The target was a 2,4'-dihydroxyacetophenone dioxygenase family protein from Actinopolymorpha, and the sequence used may be one domain of it. Dioxygenases are enzymes that use molecular oxygen to oxidize their substrates.

Target sequence: MTERQRQPANSADSADIVFGKVTESEGVLQEIAIAAMPDDDRIWVEQEKDVWFRPLMFNTVVGQWCNLLRVTRSGVVSRHRHPAAVYGYVIKGKWHYYEHPWVAEAGHFVYEPPGEIHTLTVPEDCSEMVTFFNITGAMIYLDADGRQIGYEDVWTKIELCRAHYAKVGLGADFVEQFIR

The site was a broad face of mixed character. One side was a patch of strands, with Ser78, Arg79, Tyr141, Ile149 and Gly150 near its middle and the acidic Glu46, Glu48 and Glu152 close by. Beside it ran a helix from Thr156 to Lys167, carrying Glu159, Leu160, Arg162, Ala163 and Ala166. Loops around His96, Tyr98, Pro101, Val103, Pro123 and Glu124 closed the far edge.

The binder was a minibinder of 71 residues: a leading loop, two helices and a loop-like tail. The strand patch was covered mainly by its helix 1, the target's helix mainly by its helix 2, and the loops by its two ends.

Starting binder sequence: GEIKFRKFTEEDYKEIDEVMEKMMKRRSEYLQSIEEVREENGEVTSEEYAEIYDEYEDILDLPINVKNKPL

The two are predicted to dock like this:
């Protein structure tokens, strides 16, 4: 004679469905809750002149990352294509894609469908913009004829962080806190 | 309503392409240098990262001078 075991498979209807005990969090990745705008300027990683990113999260399981992009000059930043959707929220300033008539400005949510070619620009009357971006997959840099001239993904962004943080005295492993 | 911007000229496209191509080539060389150290040593130390950064820091001096001017 055996004692009855408590198991999820013993549930008779949806009221008995158990997704896990309240006291268990095995296998759940650690959350991130940080001030997006850093107090330490060394945390901004310069990727080109007057263009900086601040990592928030690198998801190496999905190939996705979140960062702030900060541009402290006007003009063209880059031409690129995304194989997956991009979500943005503008924190400060404004920018637009040459290919589109709309201007993204502070308080705006931006959805970018997969596959579009974007030439990111900051209008001449804007001296600084800061935008949150959630990016999945890659950034594929293109010339005017549509040829791939560069490539960026979660792994190359991590490597850029390691080198920058080593140089500025935070250490190459400083980026580890953002990796999931 | 909408704000309209000037169209890029052939010279604008040429500058964008030339600067981006140089920047991406240097970034690729930079990332390749990191990978070569990893392949040889199994890992890359902070000192090695900083030394590689110093060799390729010039990628930070390649601004695109094409401006997005409203009409």

Every structure here was predicted, and each verdict on binding was derived from how the interface scored in those predictions; nothing was measured. Each mutant was compared with the baseline, meaning the best design up to that point.

## Mutant 1: M20F + M24R + I64L

Two mutations fell on binder helix 1. Met20 had rested against the target's Ser78, Arg79, Tyr141 and Ile149, and Met24 against Tyr141, Ile149 and Gly150. The third, in the binder's tail, replaced Ile64, which had touched the target's Val76.

The modelled interface deteriorated severely, and the starting design remained the baseline. None of the three new side chains was placed with confidence, so there were no new contacts to interpret. One possible cost was the positive charge of Arg24, brought to a largely uncharged patch, but the three mutations were not separated.

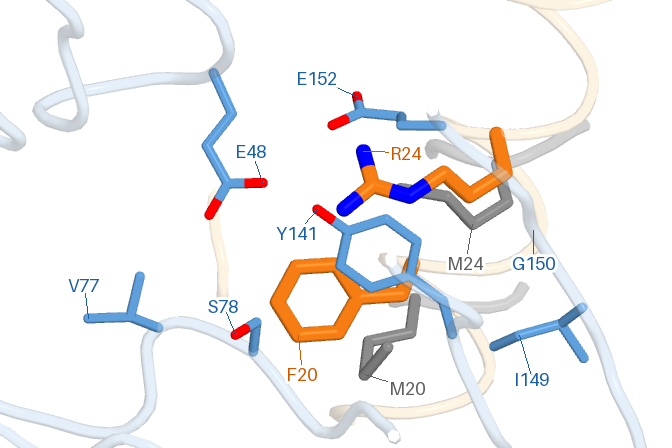
M20F and M24R beside the target's Ser78, Tyr141, Ile149 and Gly150, with the old side chains in gray, the new ones in orange and the target's residues in blue. Here and below, any dashes link polar atoms that lie close in one sampled model; the discussion ignores those that don't recur across predictions.

## Mutant 2: M24Q

Binder Met24 was changed again, this time alone and to a neutral polar residue. In the baseline it still lay over the target's Tyr141, Ile149 and Gly150.

The modelled interface improved plainly, and M24Q was carried into the baseline. Gln24 touched the same three target residues as Met24 had, so the contacts do not explain the gain. Gln is similar in length to Met, which probably helped it fill the same space.

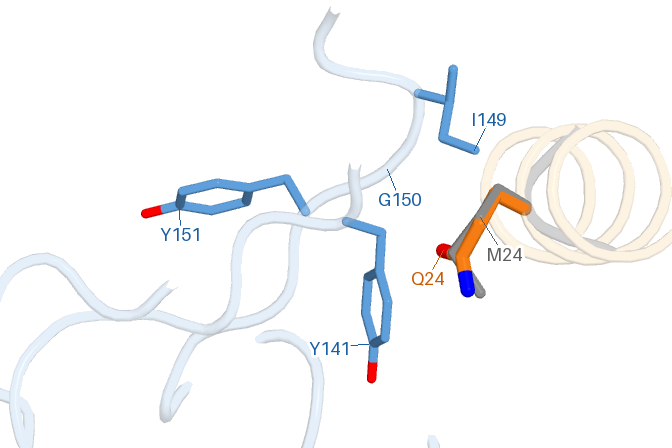
M24Q beside the target's Tyr141, Ile149, Gly150 and Tyr151.

## Mutant 3: R27Y

Arg27, one turn further along binder helix 1, made two polar contacts. Its side chain hydrogen-bonded to the backbone of the target's Gln47 and formed a salt bridge with the target's Glu152. The mutation put a neutral aromatic residue there.

This was expected to hurt binding badly, and the baseline stood. Tyr27 had no reliable placement against the target. The likely reason is charge: Tyr cannot replace the salt bridge to Glu152.

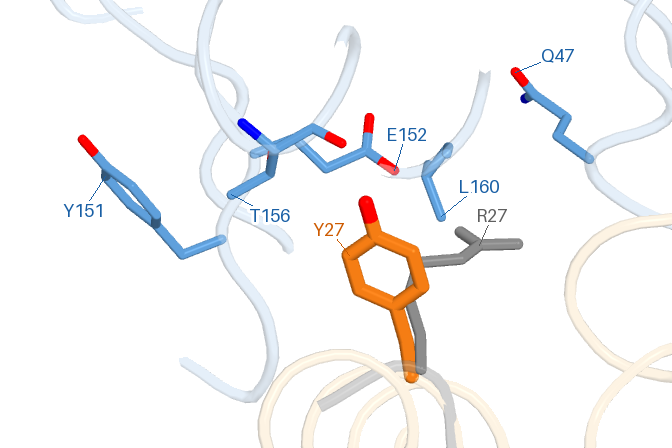
R27Y, laid onto the baseline's pose, beside the target's Gln47, Glu152, Thr156 and Leu160.

## Mutant 4: M20Y + Q24F + Y49Q

Binder Met20 contacted the target's Ser78, Arg79, Tyr141 and Ile149, while Gln24 covered Tyr141, Ile149 and Gly150. On binder helix 2, Tyr49 hydrogen-bonded to the target's Glu159 and lay against Glu159, Arg162, Ala163 and Ala172. This mutant made the first two aromatic and took the aromatic ring away from the third.

A large deterioration followed in the modelled interface, leaving the baseline unchanged. All three new residues lacked a confident position. Two bulky rings may have been too large for the space on helix 1, and Y49Q removed a broad aromatic surface, but the loss cannot be divided among them.

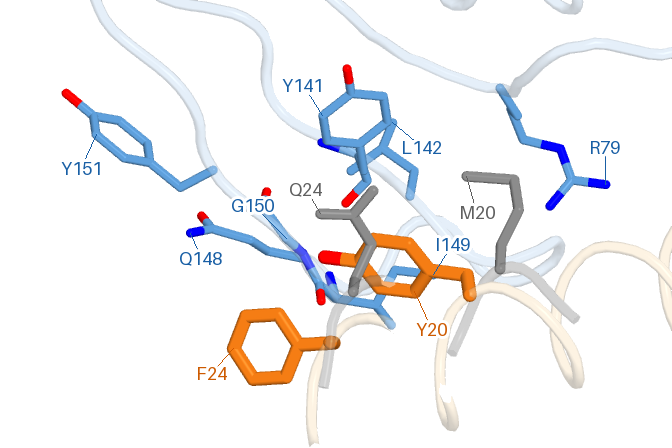
M20Y and Q24F, laid onto the baseline's pose, beside the target's Arg79, Tyr141, Ile149 and Gly150.

## Mutant 5: R27V

Arg27 of the binder was tested once more, with its bond to the backbone of the target's Gln47 and its salt bridge to Glu152 intact in the baseline. Here the replacement was small and hydrophobic.

Again the mutation was expected to hurt severely, and it was not kept. Val27 could not be placed confidently. Like Tyr, Val has no charge to offer Glu152, so the two single mutations point to the same inference.

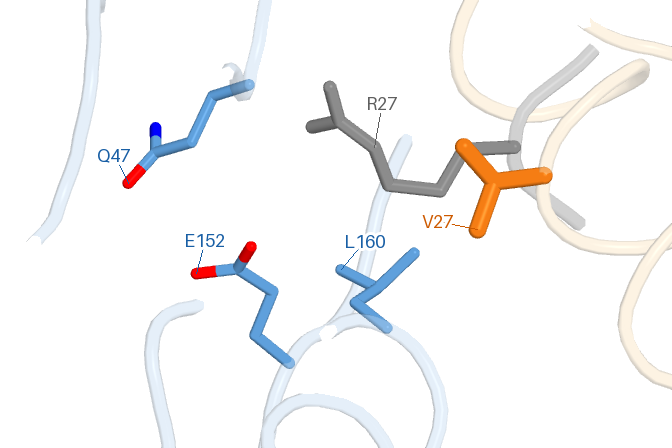
R27V beside the target's Gln47, Glu152 and Leu160.

## Mutant 6: I3L + F8W + L60N

In the binder's leading loop, Ile3 touched the target's Val103. Phe8 lay against Val76, Tyr98 and Thr119, and its backbone hydrogen-bonded to Tyr98. At the end of binder helix 2, Leu60 rested on the target's Glu46 and Glu48.

The modelled interface became far worse, and the baseline was retained. Yet the local contacts survived or grew. Leu3 reached the target's Pro123 as well as Val103, Trp8 added Thr121 and kept its backbone bond, and Asn60 hydrogen-bonded to Glu46. Elsewhere, binder Phe5 lost Val103, and Val66 lost its backbone pairing with the target's Val76. These small losses hardly account for so large a drop, and no single mutation can be blamed.

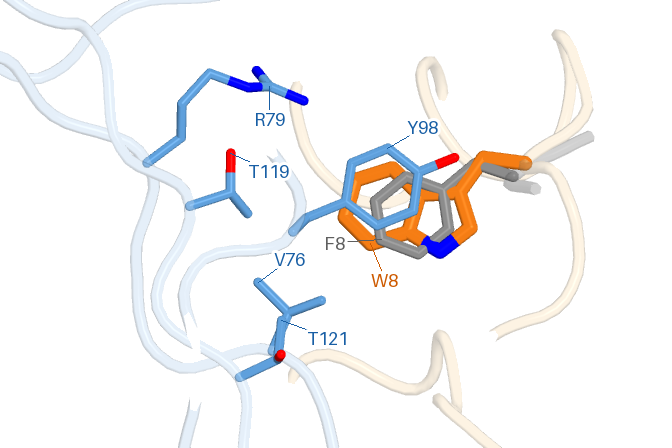
F8W beside the target's Val76, Tyr98, Thr119 and Thr121.

## Mutant 7: L31G

Leu31 sat on binder helix 1 and touched the target's Thr156. The mutation removed its whole side chain.

It was expected to hurt binding greatly, so Leu31 stayed in the baseline. Gly31 kept no lasting contact with the target, and binder Lys67 lost a hydrogen bond to the target's Ser74. Glycine also makes a helix more flexible, which may have cost more than the single lost contact.

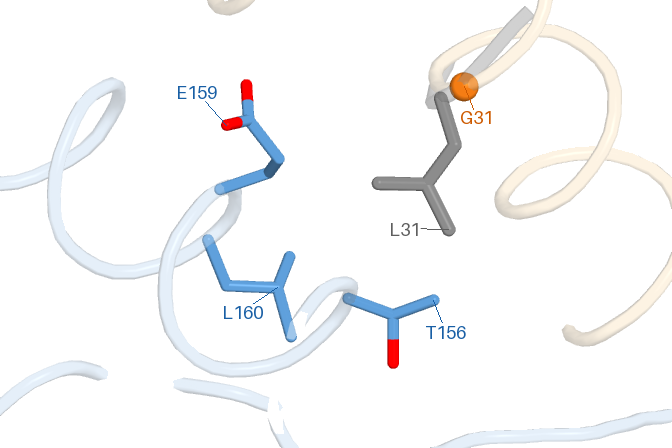
L31G beside the target's Thr156, Glu159 and Leu160.

## Mutant 8: F8G + D17Y + K69E

Binder Phe8 held the target's Val76, Tyr98 and Thr119, with a backbone bond to Tyr98. On helix 1, binder Asp17 formed a salt bridge with the target's Arg79, touched Asp143 and Ala144, and hydrogen-bonded through its side chain to the backbone of Ala144. Lys69, in the tail, lay against the target's Glu124.

The result was a drastic deterioration in the modelled interface; the baseline did not change. Gly8 only grazed Tyr98. Tyr17 exchanged the salt bridge for a hydrogen bond to Arg79, though it also touched Leu142, Asp143 and Ala144. Glu69 had no lasting contact, as might be expected for a negative charge near Glu124. All three changes plausibly cost something, in unknown shares.

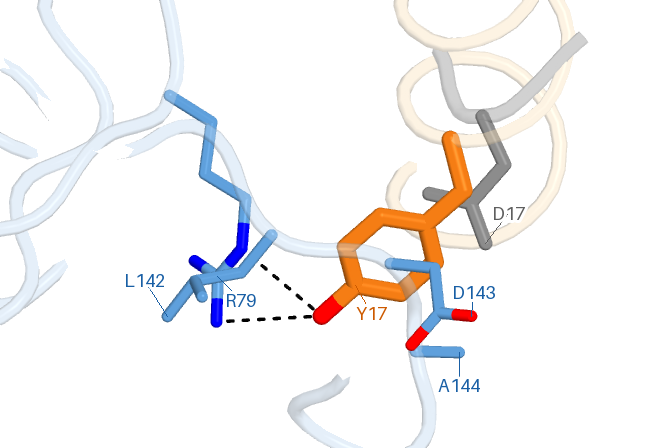
D17Y beside the target's Arg79, Leu142, Asp143 and Ala144.

## Mutant 9: L62M

Leu62 lay in the binder's tail, just after helix 2, and had no lasting contact with the target. The mutation exchanged one flexible hydrophobic side chain for another.

The modelled interface improved plainly, and L62M joined the baseline. Met62 made no lasting contact with the target either, so the contacts offer no explanation. Any benefit was presumably indirect.

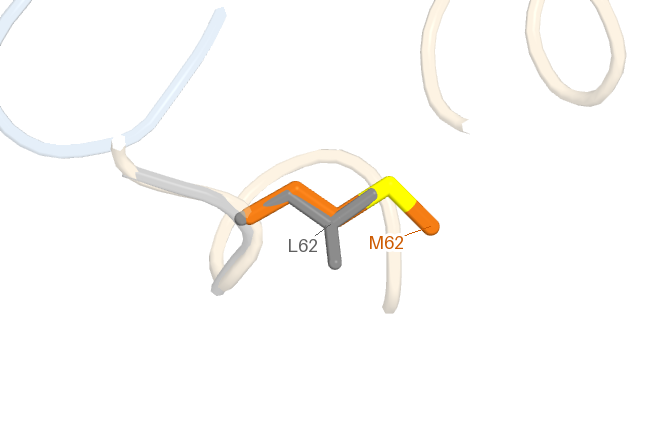
L62M, with no target residue close enough to be drawn.

## Mutant 10: S46Q + D54E + I59R

All three mutations were on binder helix 2. The side chain of Ser46 hydrogen-bonded to the backbone of the target's Ala172, Asp54 formed a salt bridge with Lys167, and Ile59 made only marginal contact with Gln47 and Glu48.

Together they were expected to hurt severely, and none was kept. No new side chain was confidently positioned. D54E preserved the negative charge, so charge loss at that position cannot be the cause; the larger side chains at 46 and 59 may have fitted poorly, but that was not isolated.

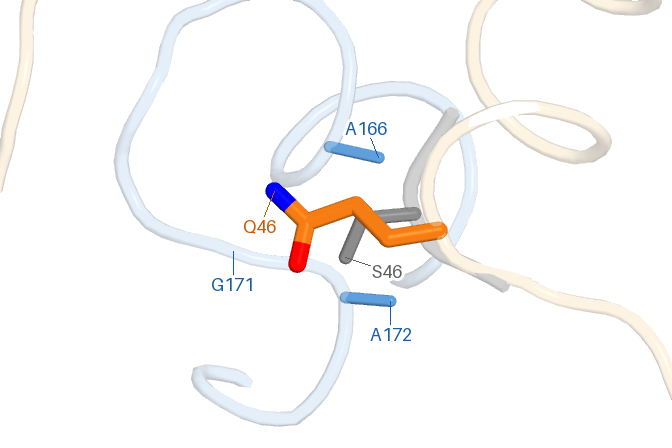
S46Q beside the target's Ala166, Gly171 and Ala172.

## Mutant 11: Y13F

Tyr13, near the start of binder helix 1, had only light contact with the target's Arg79, Tyr98 and Ala144. The mutation removed its hydroxyl group and kept the ring.

The modelled interface was essentially unchanged, and the baseline kept Tyr13. Phe13 settled against the target's Tyr98, while binder Asn68 lost a hydrogen bond to His96. The hydroxyl evidently mattered little to the prediction, which fits its lack of any hydrogen bond to the target.

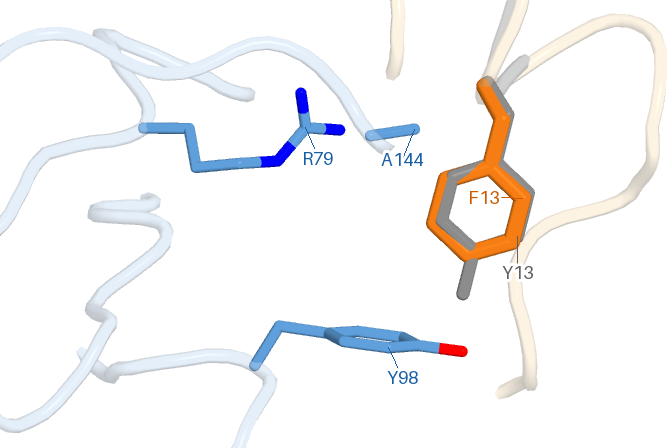
Y13F beside the target's Arg79, Tyr98 and Ala144.

## Mutant 12: I3T

Ile3 of the binder's leading loop was changed alone, to a smaller and more polar residue. It had rested against the target's Val103.

Binding was expected to stay about the same, and the baseline kept Ile3. Thr3 made only slight contact with the target's Pro101 and Val103. The prediction seemed to ask little of this position, probably because one small hydrophobic contact was all it supplied.

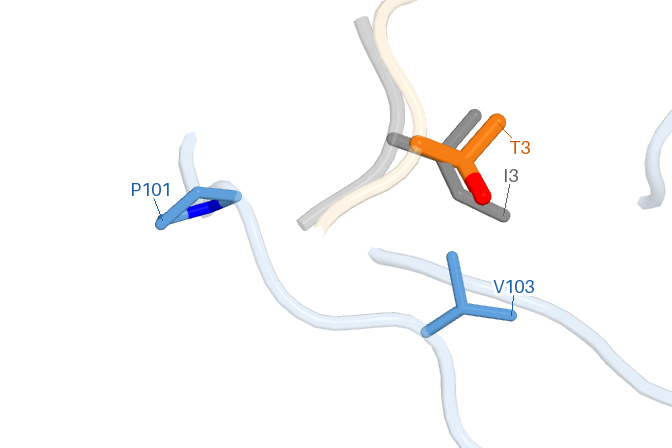
I3T beside the target's Pro101 and Val103.

## Mutant 13: D17L

Binder Asp17 was now changed alone. It still had its salt bridge to the target's Arg79, its contacts with Asp143 and Ala144, and its side-chain hydrogen bond to the backbone of Ala144.

The modelled interface deteriorated, plainly though less than in the worst mutants, and Asp17 was kept. Leu17 lay against the target's Arg79 and Ala144 but could form neither polar bond. Nearby, binder Met20 lost Arg79 and Ile149, and Gln24 lost Ile149. Losing the negative charge opposite Arg79 is the likely reason.

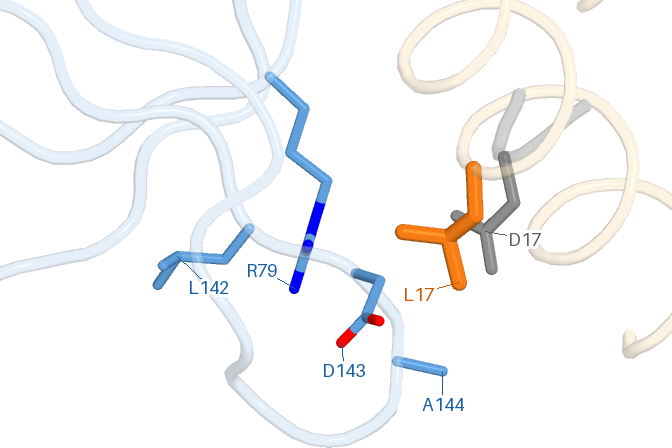
D17L beside the target's Arg79, Leu142, Asp143 and Ala144.

## Mutant 14: S46I + Y53H + L60S

On binder helix 2, Ser46 hydrogen-bonded through its side chain to the backbone of the target's Ala172. Tyr53 covered Ala163, His164 and Lys167. Leu60 touched Glu46 and Glu48 and paired backbone to backbone with Lys49.

This mutant was expected to hurt binding badly, and the baseline stood. None of the replacements had a trustworthy pose. Ile46 could not make the side-chain hydrogen bond, and His53 offered a smaller ring, but their separate effects remain unknown.

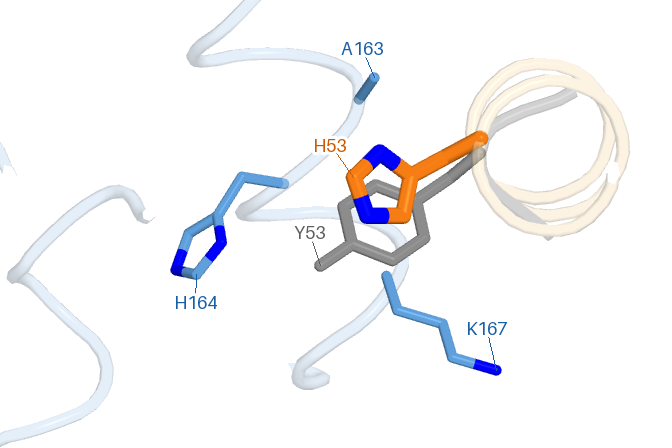
Y53H, laid onto the baseline's pose, beside the target's Ala163, His164 and Lys167.

## Mutant 15: F8I + I59Y + L60Q

Binder Phe8 lay against the target's Val76 and Tyr98, with its backbone bonded to Tyr98. Ile59 was in marginal contact with the target's Gln47 and Glu48, and Leu60 touched Glu46 and Glu48 while pairing by backbone with Lys49.

The modelled interface worsened by a wide margin, and the baseline was unchanged. All three new residues were left without a confident placement. Ile8 is hydrophobic but lacks the aromatic ring that had faced Tyr98, which may be part of the reason.

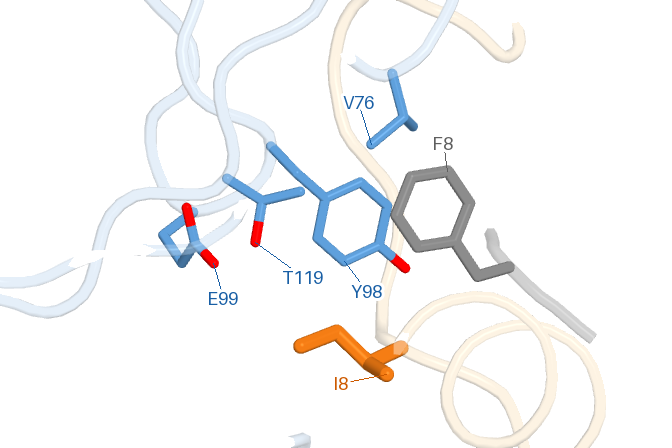
F8I, laid onto the baseline's pose, beside the target's Val76, Tyr98 and Thr119.

## Mutant 16: Y13F + L60F + N68V

Y13F returned with two other mutations. Binder Tyr13 made light contact with the target's Arg79, Tyr98 and Ala144; Leu60 touched Glu46 and Glu48 and paired by backbone with Lys49; and Asn68, in the tail, hydrogen-bonded to His96.

The modelled interface improved plainly, and all three mutations entered the baseline. Phe13 lay on the target's Tyr98, and Phe60 on Glu46 and Gln47. Val68 nestled against Gly75, Thr121, Val122 and Pro123, and its backbone paired with that of Glu124. Some bonds were lost, including those from binder Lys67 to the target's Ser74. Since Y13F alone had made no difference, the gain probably came from L60F, N68V or the combination. The hydrophobic fit of Val68 is a reasonable candidate.

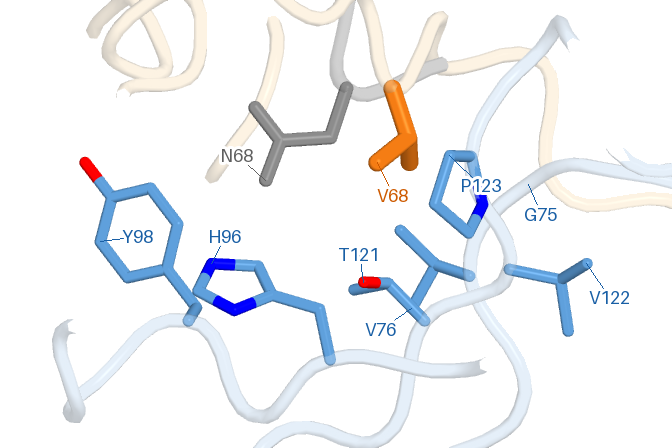
N68V beside the target's Gly75, His96, Thr121, Val122 and Pro123.

## Mutant 17: F60Y

Phe60, at the end of binder helix 2, rested on the target's Glu46 and Gln47. The mutation added a hydroxyl group to the ring.

Little changed in the modelled interface, and Phe60 stayed in the baseline. Tyr60 touched the target's Glu48 in addition to Glu46 and Gln47. The shared ring probably supplied most of what either residue offered here.

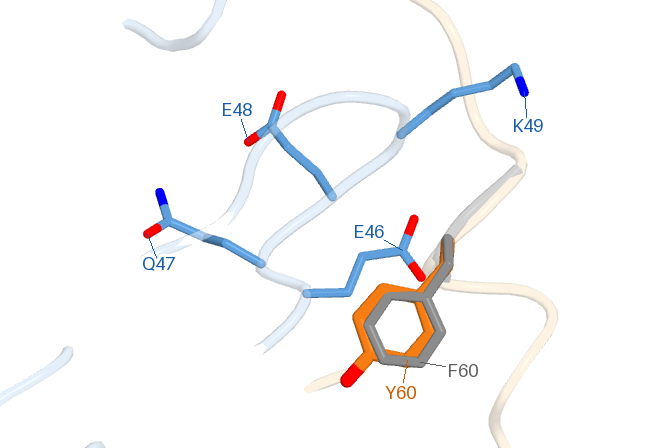
F60Y beside the target's Glu46, Gln47, Glu48 and Lys49.

## Mutant 18: D54P + F60M + K67Y

Binder Asp54 held its salt bridge to the target's Lys167, Phe60 lay on Glu46 and Gln47, and Lys67, in the tail, rested against Glu124.

The modelled interface deteriorated severely, and the baseline was kept. Pro54 had no lasting contact with the target, whereas Met60 touched Glu46, Gln47 and Glu48, and Tyr67 moved to Ser74 and Gly75. Binder Ala50 lost Ala166, and Arg38 came near the target's Arg162, a match of like charges. Proline tends to break a helix, so D54P is a likely contributor, though it was not tested alone.

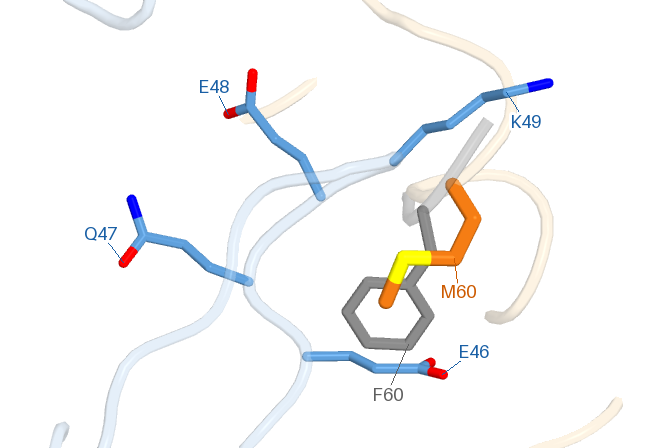
F60M beside the target's Glu46, Gln47, Glu48 and Lys49.

## The final design

The best design was the one set by mutant 16. It differed from the start by Y13F + M24Q + L60F + L62M + N68V, and its modelled interface was far better than the starting one.

Final binder sequence: GEIKFRKFTEEDFKEIDEVMEKMQKRRSEYLQSIEEVREENGEVTSEEYAEIYDEYEDIFDMPINVKVKPL

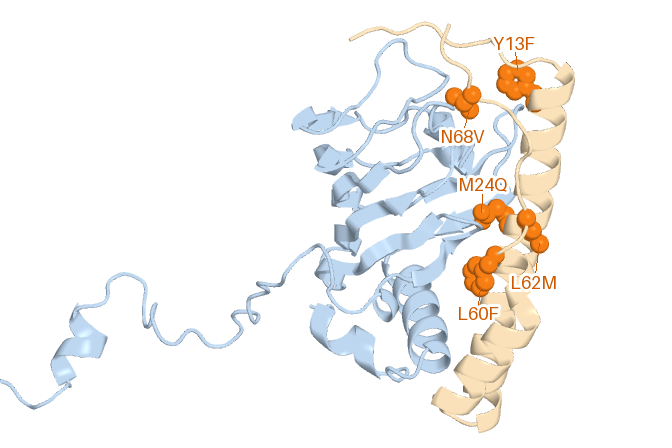
The whole final complex, with the target in pale blue, the binder in pale orange and the side chains that differ from the start as orange spheres.

## What this target wants from a binder

The clearest lesson concerned charge. The predictions favor Arg at binder position 27, opposite the target's Glu152, since both neutral replacements failed badly on their own. They favor Asp at position 17, facing Arg79, where Leu alone was worse. Asp54, paired with Lys167, is also worth keeping, although its replacements were tried only in groups.

Over the target's Tyr141, Ile149 and Gly150, the predictions favor Gln at binder position 24. Arg and Phe appeared there only in failing groups, as did Phe and Tyr at neighboring position 20, so Met20 is the safer choice. Leu31 should stay, because Gly there was expected to be very costly.

Near the target's Tyr98, Phe8 is best left alone: Trp, Gly and Ile all came in groups that fared badly. Positions 3 and 13 were more forgiving, as I3T and Y13F each changed little alone. An aromatic residue at position 60, beside Glu46 and Gln47, and Val at position 68, beside Val122 and Pro123, came with an improvement, but their shares were never separated. Phe and Tyr were equivalent at 60. Met62 helped for reasons the contacts do not show.

On binder helix 2, the predictions favor keeping Ser46, Tyr49 and Tyr53 against the target's helix and the loop after it, with the caution that they too were changed only in groups. What to avoid most is removing a charge that already has a partner on the target, or placing glycine or proline within the binder's helices.